Substitutions in a minibinder against the CED-3 CARD domain

The binder covers a mostly helical surface on the CARD domain of cell death protein 3 (CED-3) from Caenorhabditis remanei, where leucines and valines lie among charged and polar side chains. Nothing here is measured: the structures and outcomes are all computed predictions.

Target sequence: MRQDRRNLLERNILVFSNKLQSEQILEVLIAKQILNADNGDVINSCRTERDKRKEIVKAVQRRGDVAFDAFYDALRDTGHHELAAVLEPL

Starting binder, 88 residues: SKEKKEIKKRIKKLKKKFKDIYKERGLSKESFEENFDIFEKLPSEPAKKLLDKREKLLAEVLSEKDEDKKDEKKDNLIVDFILMLHSQ

Computed backbone of the complex, before any changes:
């Protein structure tokens, strides 16, 4: 993944860990084949929702630029418009 | 104008208080500076709306005596700030 995109996700990790609807986003990313079932199992094993949200973002960061695009699209498609906005240029 | 000077003064006062909270909550100095650079460049009307909300939420943080709830309010203060900046 491009370093600027990786930095953008990391810089806003507090926003995502606070607001992301983990189940909805995870389901979309698995359906798009960006994350697989093993990724889903690791994420769902997290003790807290905050940790689930953080793990989703980290899983996307470990992928390529295709994963960033899919994550951005998933945010928009699931009504997370405020979260999508933090990934856009100002 | 007198209003622009007042807004700049309020932003500077707010920036001093936010700097410590950003650091305490594990956010980088770079992230803090980028967000306040955006804030300082806003037109007066959206800047005033942001200031009003930030000052209210900051007062709620400072008055909170329960440490766990206070940390939650600090995170909400930062998250709401970032989201409002990107909605302009």
């Amino acid at each position: 993944m491009r370093q600027d995109r990786r930095n953008l996700l990391e810089r806003n990790i507090l926003v995502f860990s606070n607001k992301l609807q983990s189940e909805q986003i995870l389901e979309v990313l698995i359906a798009k084949q960006i994350l697989n079932a093993d990724n889903g199992d690791v994420i769902n094993s997290c003790r807290t929702e905050r940790d689930k949200r953080k793990e989703i973002v980290k899983a996307v960061q470990r992928r390529g630029d295709v994963a960033f695009d899919a994550f951005y699209d998933a945010l928009r498609d699931t009504g997370h418009h405020e979260l999508a906005a933090v990934l856009e240029p100002l | 104008s007198k209003e622009k000077k007042e807004i700049k003064k309020r932003i500077k006062k707010l920036k001093k208080k936010f700097k410590d909270i950003y650091k305490e909550r594990g956010l980088s100095k770079e992230s803090f500076e980028e967000n306040f650079d955006i804030f300082e460049k806003l037109p007066s009307e959206p800047a005033k709306k942001l200031l009003d909300k930030r000052e209210k939420l900051l007062a709620e943080v400072l008055s909170e005596k329960d440490e766990d709830k206070k940390d939650e309010k600090k995170d909400n203060l930062i998250v709401d700030f970032i989201l409002m900046l990107h909605s302009q």

At the start, the binder's fourth helix lies across the target's Leu14, Val15, Val86 and Leu90, while its second helix meets the target's Arg11 and Leu90. Each mutant is made from, and compared with, the best design so far, called the template.

1. Does leucine in place of Ile78, with tryptophan in place of His86, improve or worsen predicted binding? It worsens it greatly. In the template, these fourth-helix residues both touch the target, Ile78 at its Leu14 and His86 at its Val86 and Leu90. The mutant cannot be placed reliably on the target. The bulky tryptophan may not fit, but this pair alone cannot show which substitution is responsible.

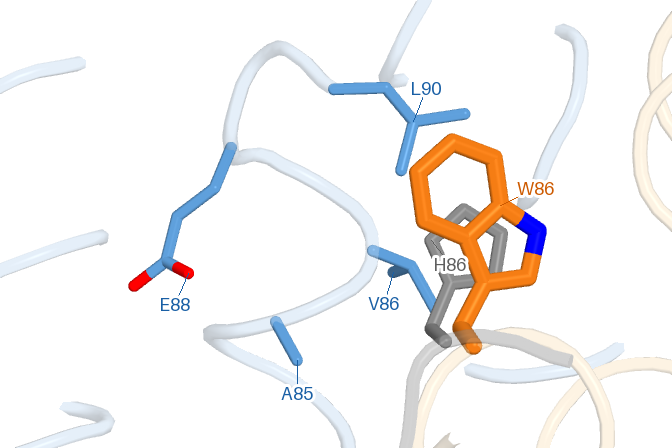
Tryptophan in place of His86, with the old side chain gray, the new one orange, and the target's Ala85, Val86, Glu88 and Leu90 blue. Here and below, any dashes link polar atoms that lie close in one sampled model; the text follows the consensus of the predictions, so the two can differ.

2. How would aspartate in place of Asn35 change the interaction? It is predicted to change little, so the template stays. Asn35, in the second helix, has no steady partner, whereas aspartate forms a salt bridge with the target's Arg11. Meanwhile the binder's Ser31 and Leu83 lose contact with the target's Arg11 and Val15, respectively, which may offset the gain.

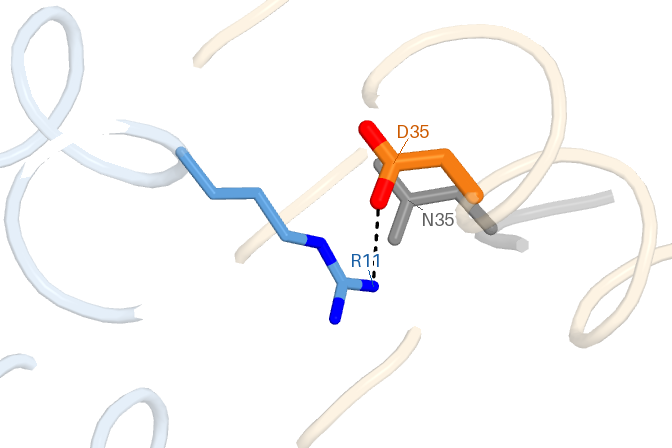
Aspartate in place of Asn35, beside the target's Arg11.

3. Does glutamine in place of Val79 strengthen or weaken the modelled complex? It weakens it severely. Val79 sits in the fourth helix against the target's Leu14, Val15, Asn18 and Lys19, and with glutamine no dependable arrangement emerges. A longer, polar side chain probably suits this partly greasy site poorly.

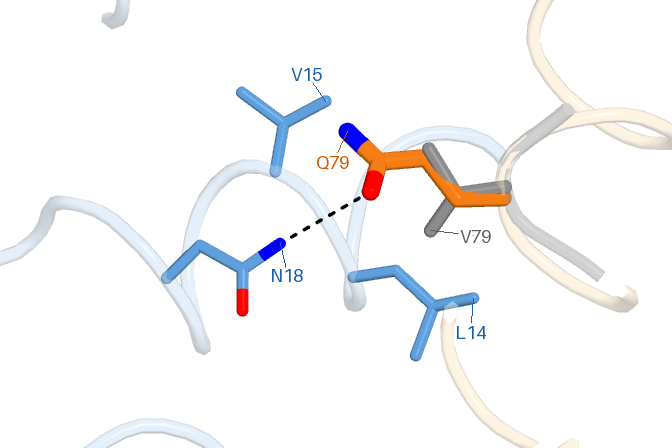
Glutamine in place of Val79, with the old binder laid onto the new pose, near the target's Leu14, Val15 and Asn18.

4. Does alanine in place of Ile38, with leucine in place of Ile78, weaken binding? No, the pair is predicted to strengthen it, and this mutant becomes the template. Position 38, in the second helix, still meets the target's Leu90, and position 78 its Leu14. The binder's His86 gains a hydrogen bond to the backbone of the target's Ala85, while Ser31 leaves the target's Arg11. The reshaped side chains may let the helices settle better. Leucine's acceptability here also suggests that tryptophan is the trouble in the first mutant.

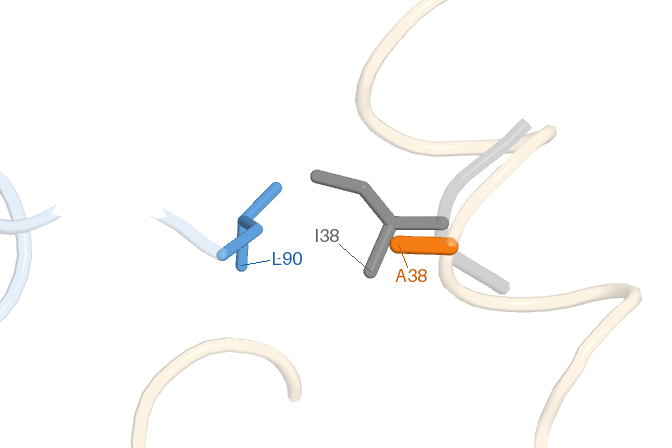
Alanine in place of Ile38, beside the target's Leu90.

5. True or false: isoleucine in place of Leu27, with leucine in place of Phe39, would favor binding? False; predicted binding is about the same, and neither is kept. Loop position 27 rests on the target's Leu14 either way, and second-helix position 39 has no steady target contact. The binder's Glu30 gains a salt bridge to the target's Arg11 as Ala38 leaves the target's Leu90, perhaps an even trade.

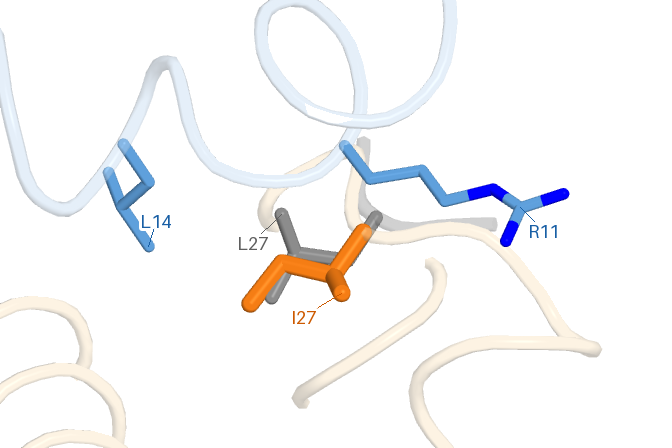
Isoleucine in place of Leu27, with the target's Arg11 and Leu14.

6. Can you tell whether glutamine in place of Arg25 improves or worsens binding? It worsens it, by prediction. Arg25, in the first helix, has no steady target contact here, and glutamine only grazes the target's Leu14. The binder's Ser31 and Asp75 gain contacts with the target's Arg11 and Asn18, but His86 loses its hydrogen bond to the target's backbone, so the cost may be indirect.

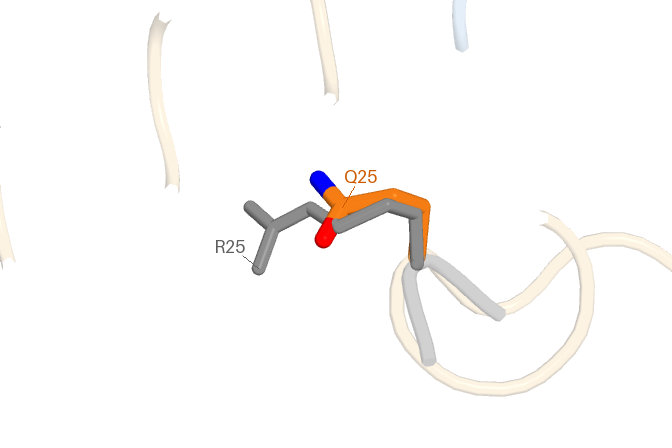
Glutamine in place of Arg25, with no target residue near enough to draw.

7. How would lysine in place of Glu30, with aspartate in place of Asn35, change the interaction? It is predicted to strengthen it, and both second-helix substitutions enter the template. Position 35 goes from brushing the target's Leu90 to a salt bridge with its Arg11, while the binder's Ala38 slips off that leucine. Position 30 has no steady contact before or after. Since aspartate alone is neutral in the starting design, the gain may depend on Lys30 or on the substitutions already adopted.

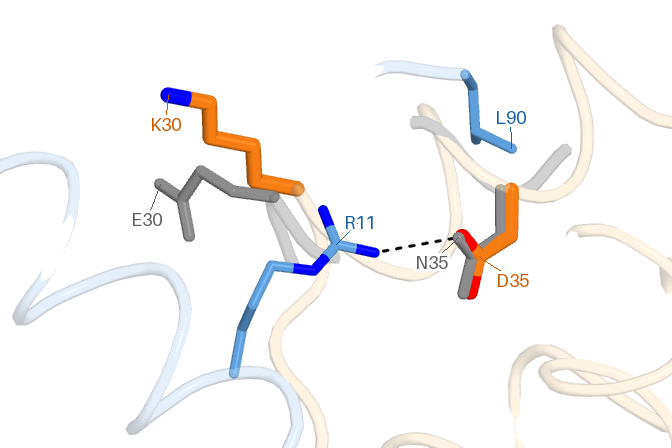
Aspartate in place of Asn35 and lysine in place of Glu30, with the target's Arg11 and Leu90.

8. Does glutamate in place of Lys17, with asparagine in place of Asp35, strengthen or weaken the complex? It weakens the predicted complex sharply. Position 17, in the first helix, makes no steady target contact in either form. Asn35 gives up the salt bridge to the target's Arg11, and the binder's Lys30 now lies close to that arginine, so uncompensated repulsion is a plausible cause. The binder's Asn76 and Val79 also lose contacts with the target's Asn18 and Val15, respectively.

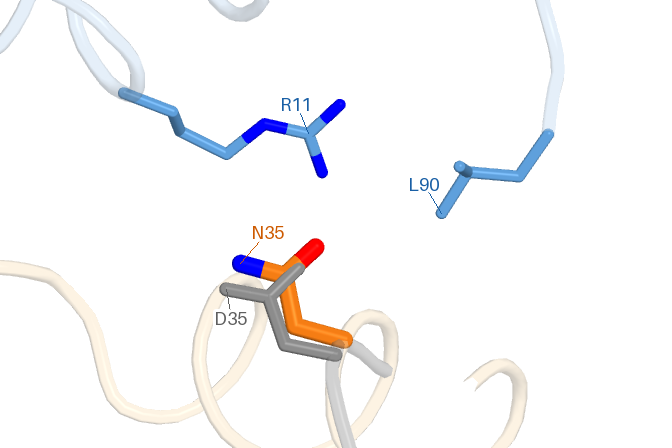
Asparagine in place of Asp35, with the target's Arg11 and Leu90.

9. Does threonine in place of Val79 weaken predicted binding? Yes, it does. Threonine has valine's shape, with a hydroxyl replacing one methyl group. It keeps touching the target's Val15, Asn18 and Lys19 and hydrogen-bonds to that asparagine, but loses the target's Leu14. The binder's Asn76 also loses its own bond to the asparagine. As with glutamine, polarity here seems a poor exchange for nonpolar packing.

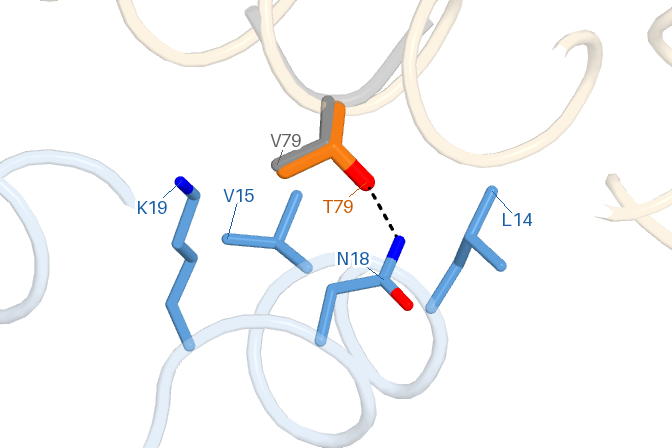
Threonine in place of Val79, with the target's Leu14, Val15, Asn18 and Lys19.

10. True or false: lysine in place of Ser31, with glutamine in place of Glu34, would favor binding? False; the pair is predicted to disfavor it. Where serine only skims the target's Arg11, lysine lies against it and hydrogen-bonds to the target's Asn12. However, binder positions 34 and 35 lose their salt bridges to that arginine, and Asp75 loses its bridge to the target's Arg50. A more positive second helix at this spot probably suits the arginine less.

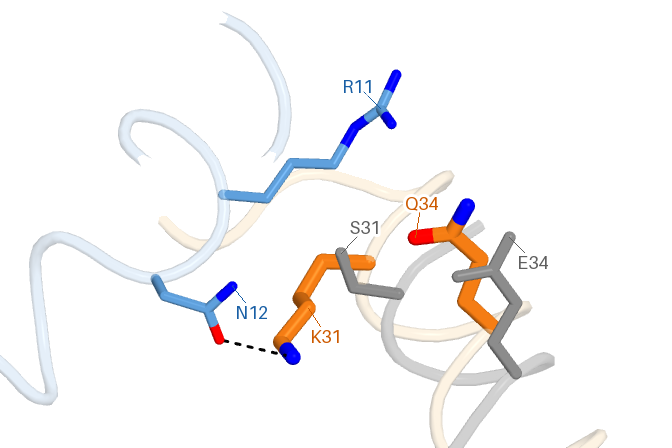
Lysine in place of Ser31 and glutamine in place of Glu34, with the target's Arg11 and Asn12.

11. Does isoleucine in place of Ala38, with aspartate in place of Leu57, improve or worsen binding? It worsens predicted binding. Isoleucine firms up a marginal contact with the target's Leu90, but the binder's His86 loses its packing against the target's Ala85 and Leu90, and Asp75 loses its salt bridge. Position 57 has no steady target contact either way. Isoleucine may displace the histidine, or aspartate may unsettle the third helix, where it sits.

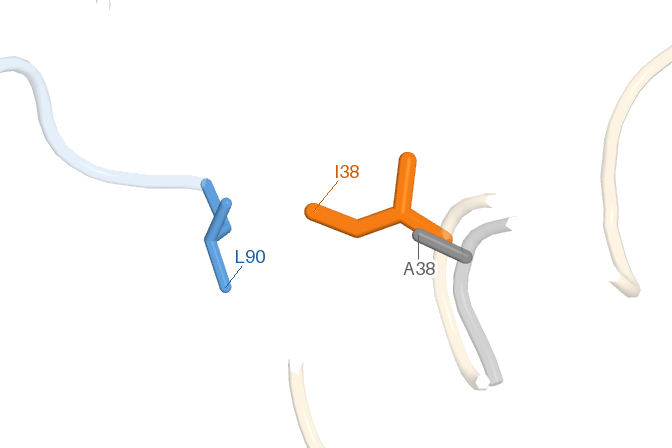
Isoleucine in place of Ala38, beside the target's Leu90.

12. How would glutamate in place of Ser31, with threonine in place of Ser44, change the interaction? It is expected to weaken it greatly. Glu31 turns a glancing contact with the target's Arg11 into a salt bridge, while third-helix position 44 remains without a steady partner. The binder's Leu27 comes off the target's Leu14. These contacts do not readily explain so large a loss.

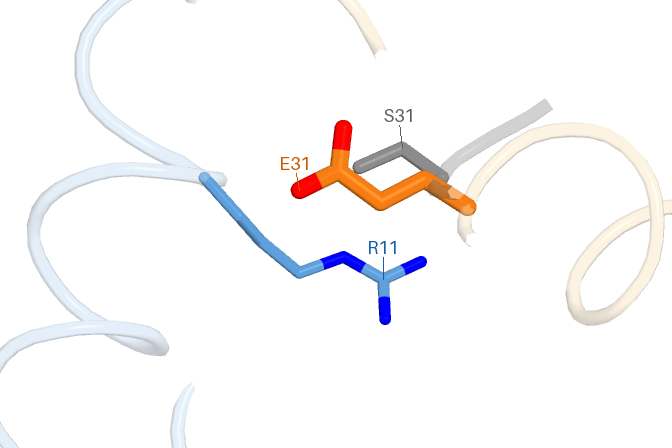
Glutamate in place of Ser31, beside the target's Arg11.

13. Does isoleucine in place of Leu27, on its own, strengthen or weaken the complex? It strengthens the modelled complex and joins the template. The loop residue leaves the target's Leu14 and just brushes its Arg11. The binder's Arg25 now lies on that leucine and Ala38 on the target's Leu90, although the binder's Glu34 loses its salt bridge and Asn76 its hydrogen bond. Branching nearer the backbone may reposition the loop. The fifth mutant's neutral result suggests that the benefit depends on the surrounding sequence.

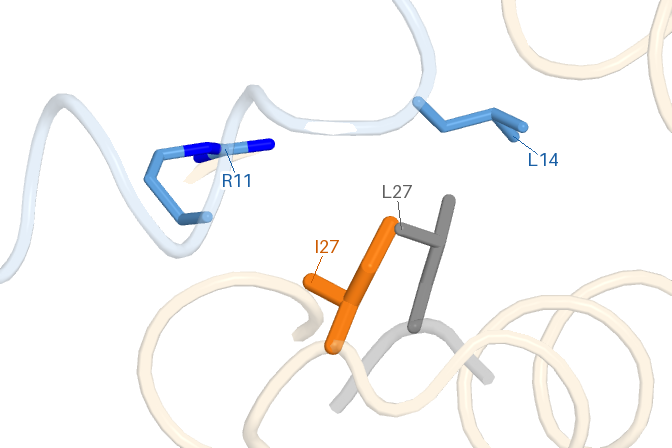
Isoleucine in place of Leu27, near the target's Arg11 and Leu14.

14. Does tyrosine in place of both Asp75 and Leu85 weaken binding? Yes, the predicted loss is large. In the template's fourth helix, Asp75 pairs with the target's Arg50 and Leu85 rests against the target's Leu90. The mutant has no trustworthy docked position. Lost charge, added aromatic bulk or both could be responsible.

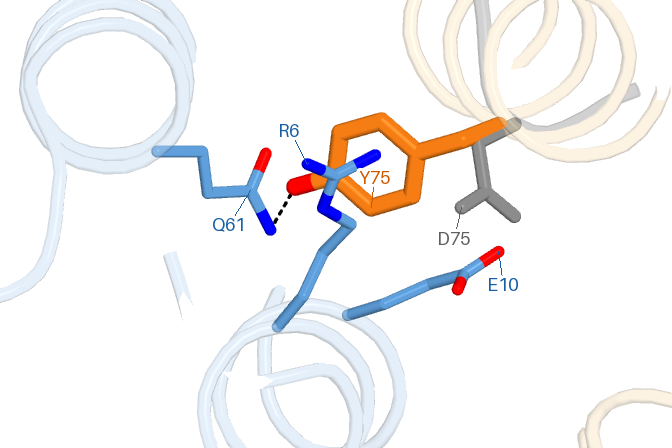
Tyrosine in place of Asp75, with the old binder laid onto the new pose, near the target's Arg6, Glu10 and Gln61.

15. True or false: tyrosine in place of Asp35, with arginine in place of Leu83, would favor binding? False; the prediction is strongly unfavorable. Asp35 supplies the template's salt bridge to the target's Arg11, and fourth-helix Leu83 lies against the target's Val15, Lys19 and Glu82. The mutant's placement is uncertain. Removing the acid could hurt, as could putting a charge against valine and lysine.

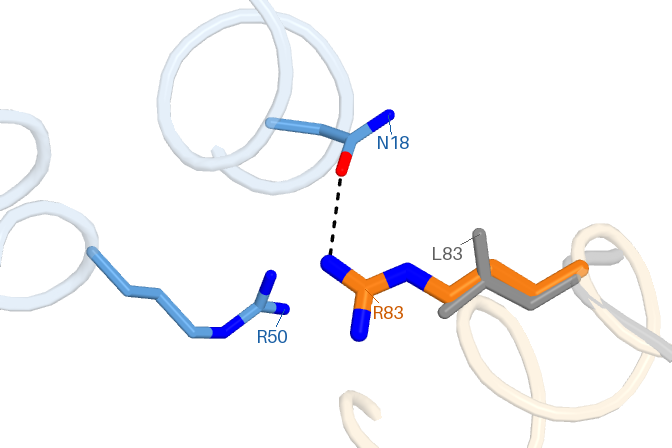
Arginine in place of Leu83, with the old binder laid onto the new pose, near the target's Asn18 and Arg50.

16. Can you tell whether glutamate in place of Lys29, with proline in place of Glu67, improves or worsens binding? Neither; the prediction looks neutral, and the template stays. These positions, in the second and fourth helices, make no steady target contact before or after, which may explain the tolerance. The binder's Ala38 loses touch with the target's Leu90 at no apparent cost.

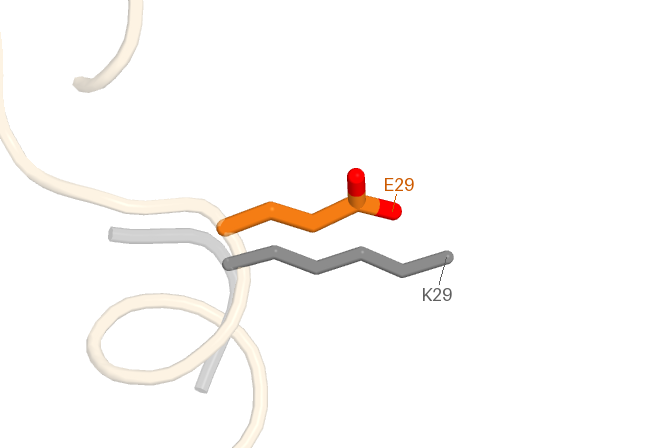
Glutamate in place of Lys29, with no target residue near enough to draw.

17. How would glutamate in place of Asp35, with tryptophan in place of Ala38, change the interaction? It is predicted to weaken it badly. The template's Asp35 pairs with the target's Arg11 and its Ala38 touches the target's Leu90, but the mutant finds no convincing fit. Glutamate keeps the charge, so tryptophan's bulk is the likelier cause, though the longer acid may also matter.

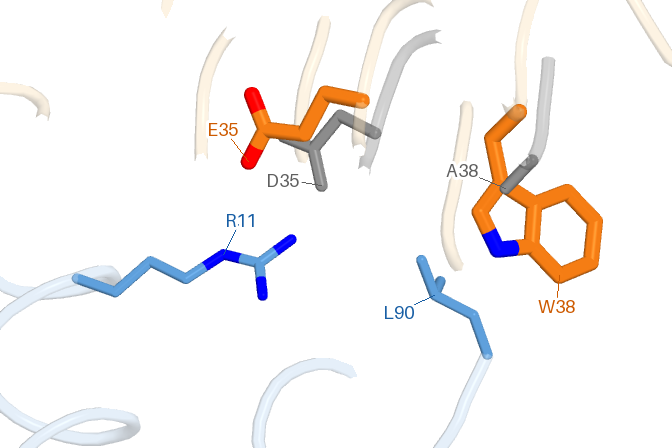
Glutamate in place of Asp35 and tryptophan in place of Ala38, with the target's Arg11 and Leu90.

18. Does glutamine in place of Ile82, with methionine in place of His86, strengthen or weaken the complex? It weakens the computed complex greatly. From the fourth helix, Ile82 covers the target's Val15, and His86 the target's Ala85, Val86 and Leu90. The mutant's binding geometry is unresolved. Polarity against the valine and loss of the histidine ring are both plausible causes.

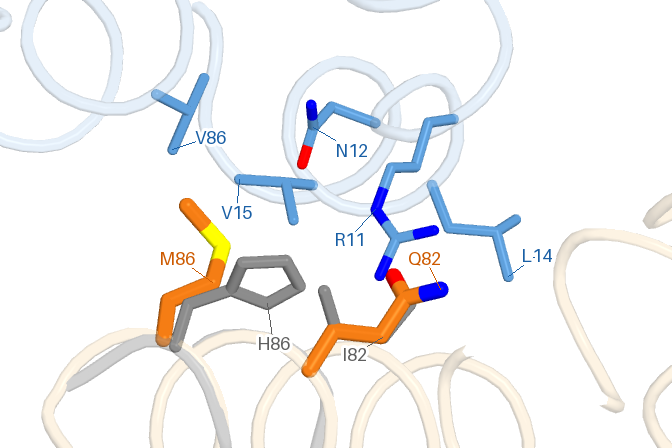
Methionine in place of His86 and glutamine in place of Ile82, with the old binder laid onto the new pose, near the target's Arg11, Asn12, Leu14, Val15 and Val86.

The best design overall is the thirteenth mutant, which carries Ile27, Lys30, Asp35, Ala38 and Leu78. It is predicted to bind far better than the starting design, with moderate confidence in its modelled interface.

Final sequence: SKEKKEIKKRIKKLKKKFKDIYKERGISKKSFEEDFDAFEKLPSEPAKKLLDKREKLLAEVLSEKDEDKKDEKKDNLLVDFILMLHSQ

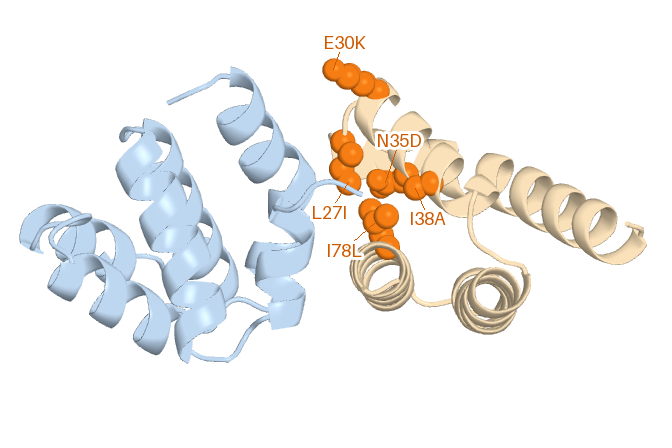
The whole final complex, with the target pale blue, the binder pale orange, and side chains that differ from the start as orange spheres.

Against this target, the predictions favor a fourth helix with an aliphatic face: Leu78, Val79, Ile82 and Leu83 over the target's Leu14 and Val15. The evidence is clearest at position 79, where both polar replacements fare worse on their own. Further along, the binder's His86 covers the target's Ala85, Val86 and Leu90, with the binder's Leu85 and small Ala38 also meeting that leucine. These positions change only in paired substitutions, so their preferences are less certain.

The predictions also favor well-placed acids, with Asp35 facing the target's Arg11 and Asp75 facing its Arg50. In this setting they prefer isoleucine at loop position 27, with the binder's Arg25 retained nearby. They argue against polar residues in the aliphatic face and, more tentatively, against large aromatic replacements at the interface or a shift toward positive charge at binder positions 31, 34 and 35. An added salt bridge or hydrogen bond is not enough by itself: several mutants gain one, lose contacts elsewhere, and are predicted to bind no better.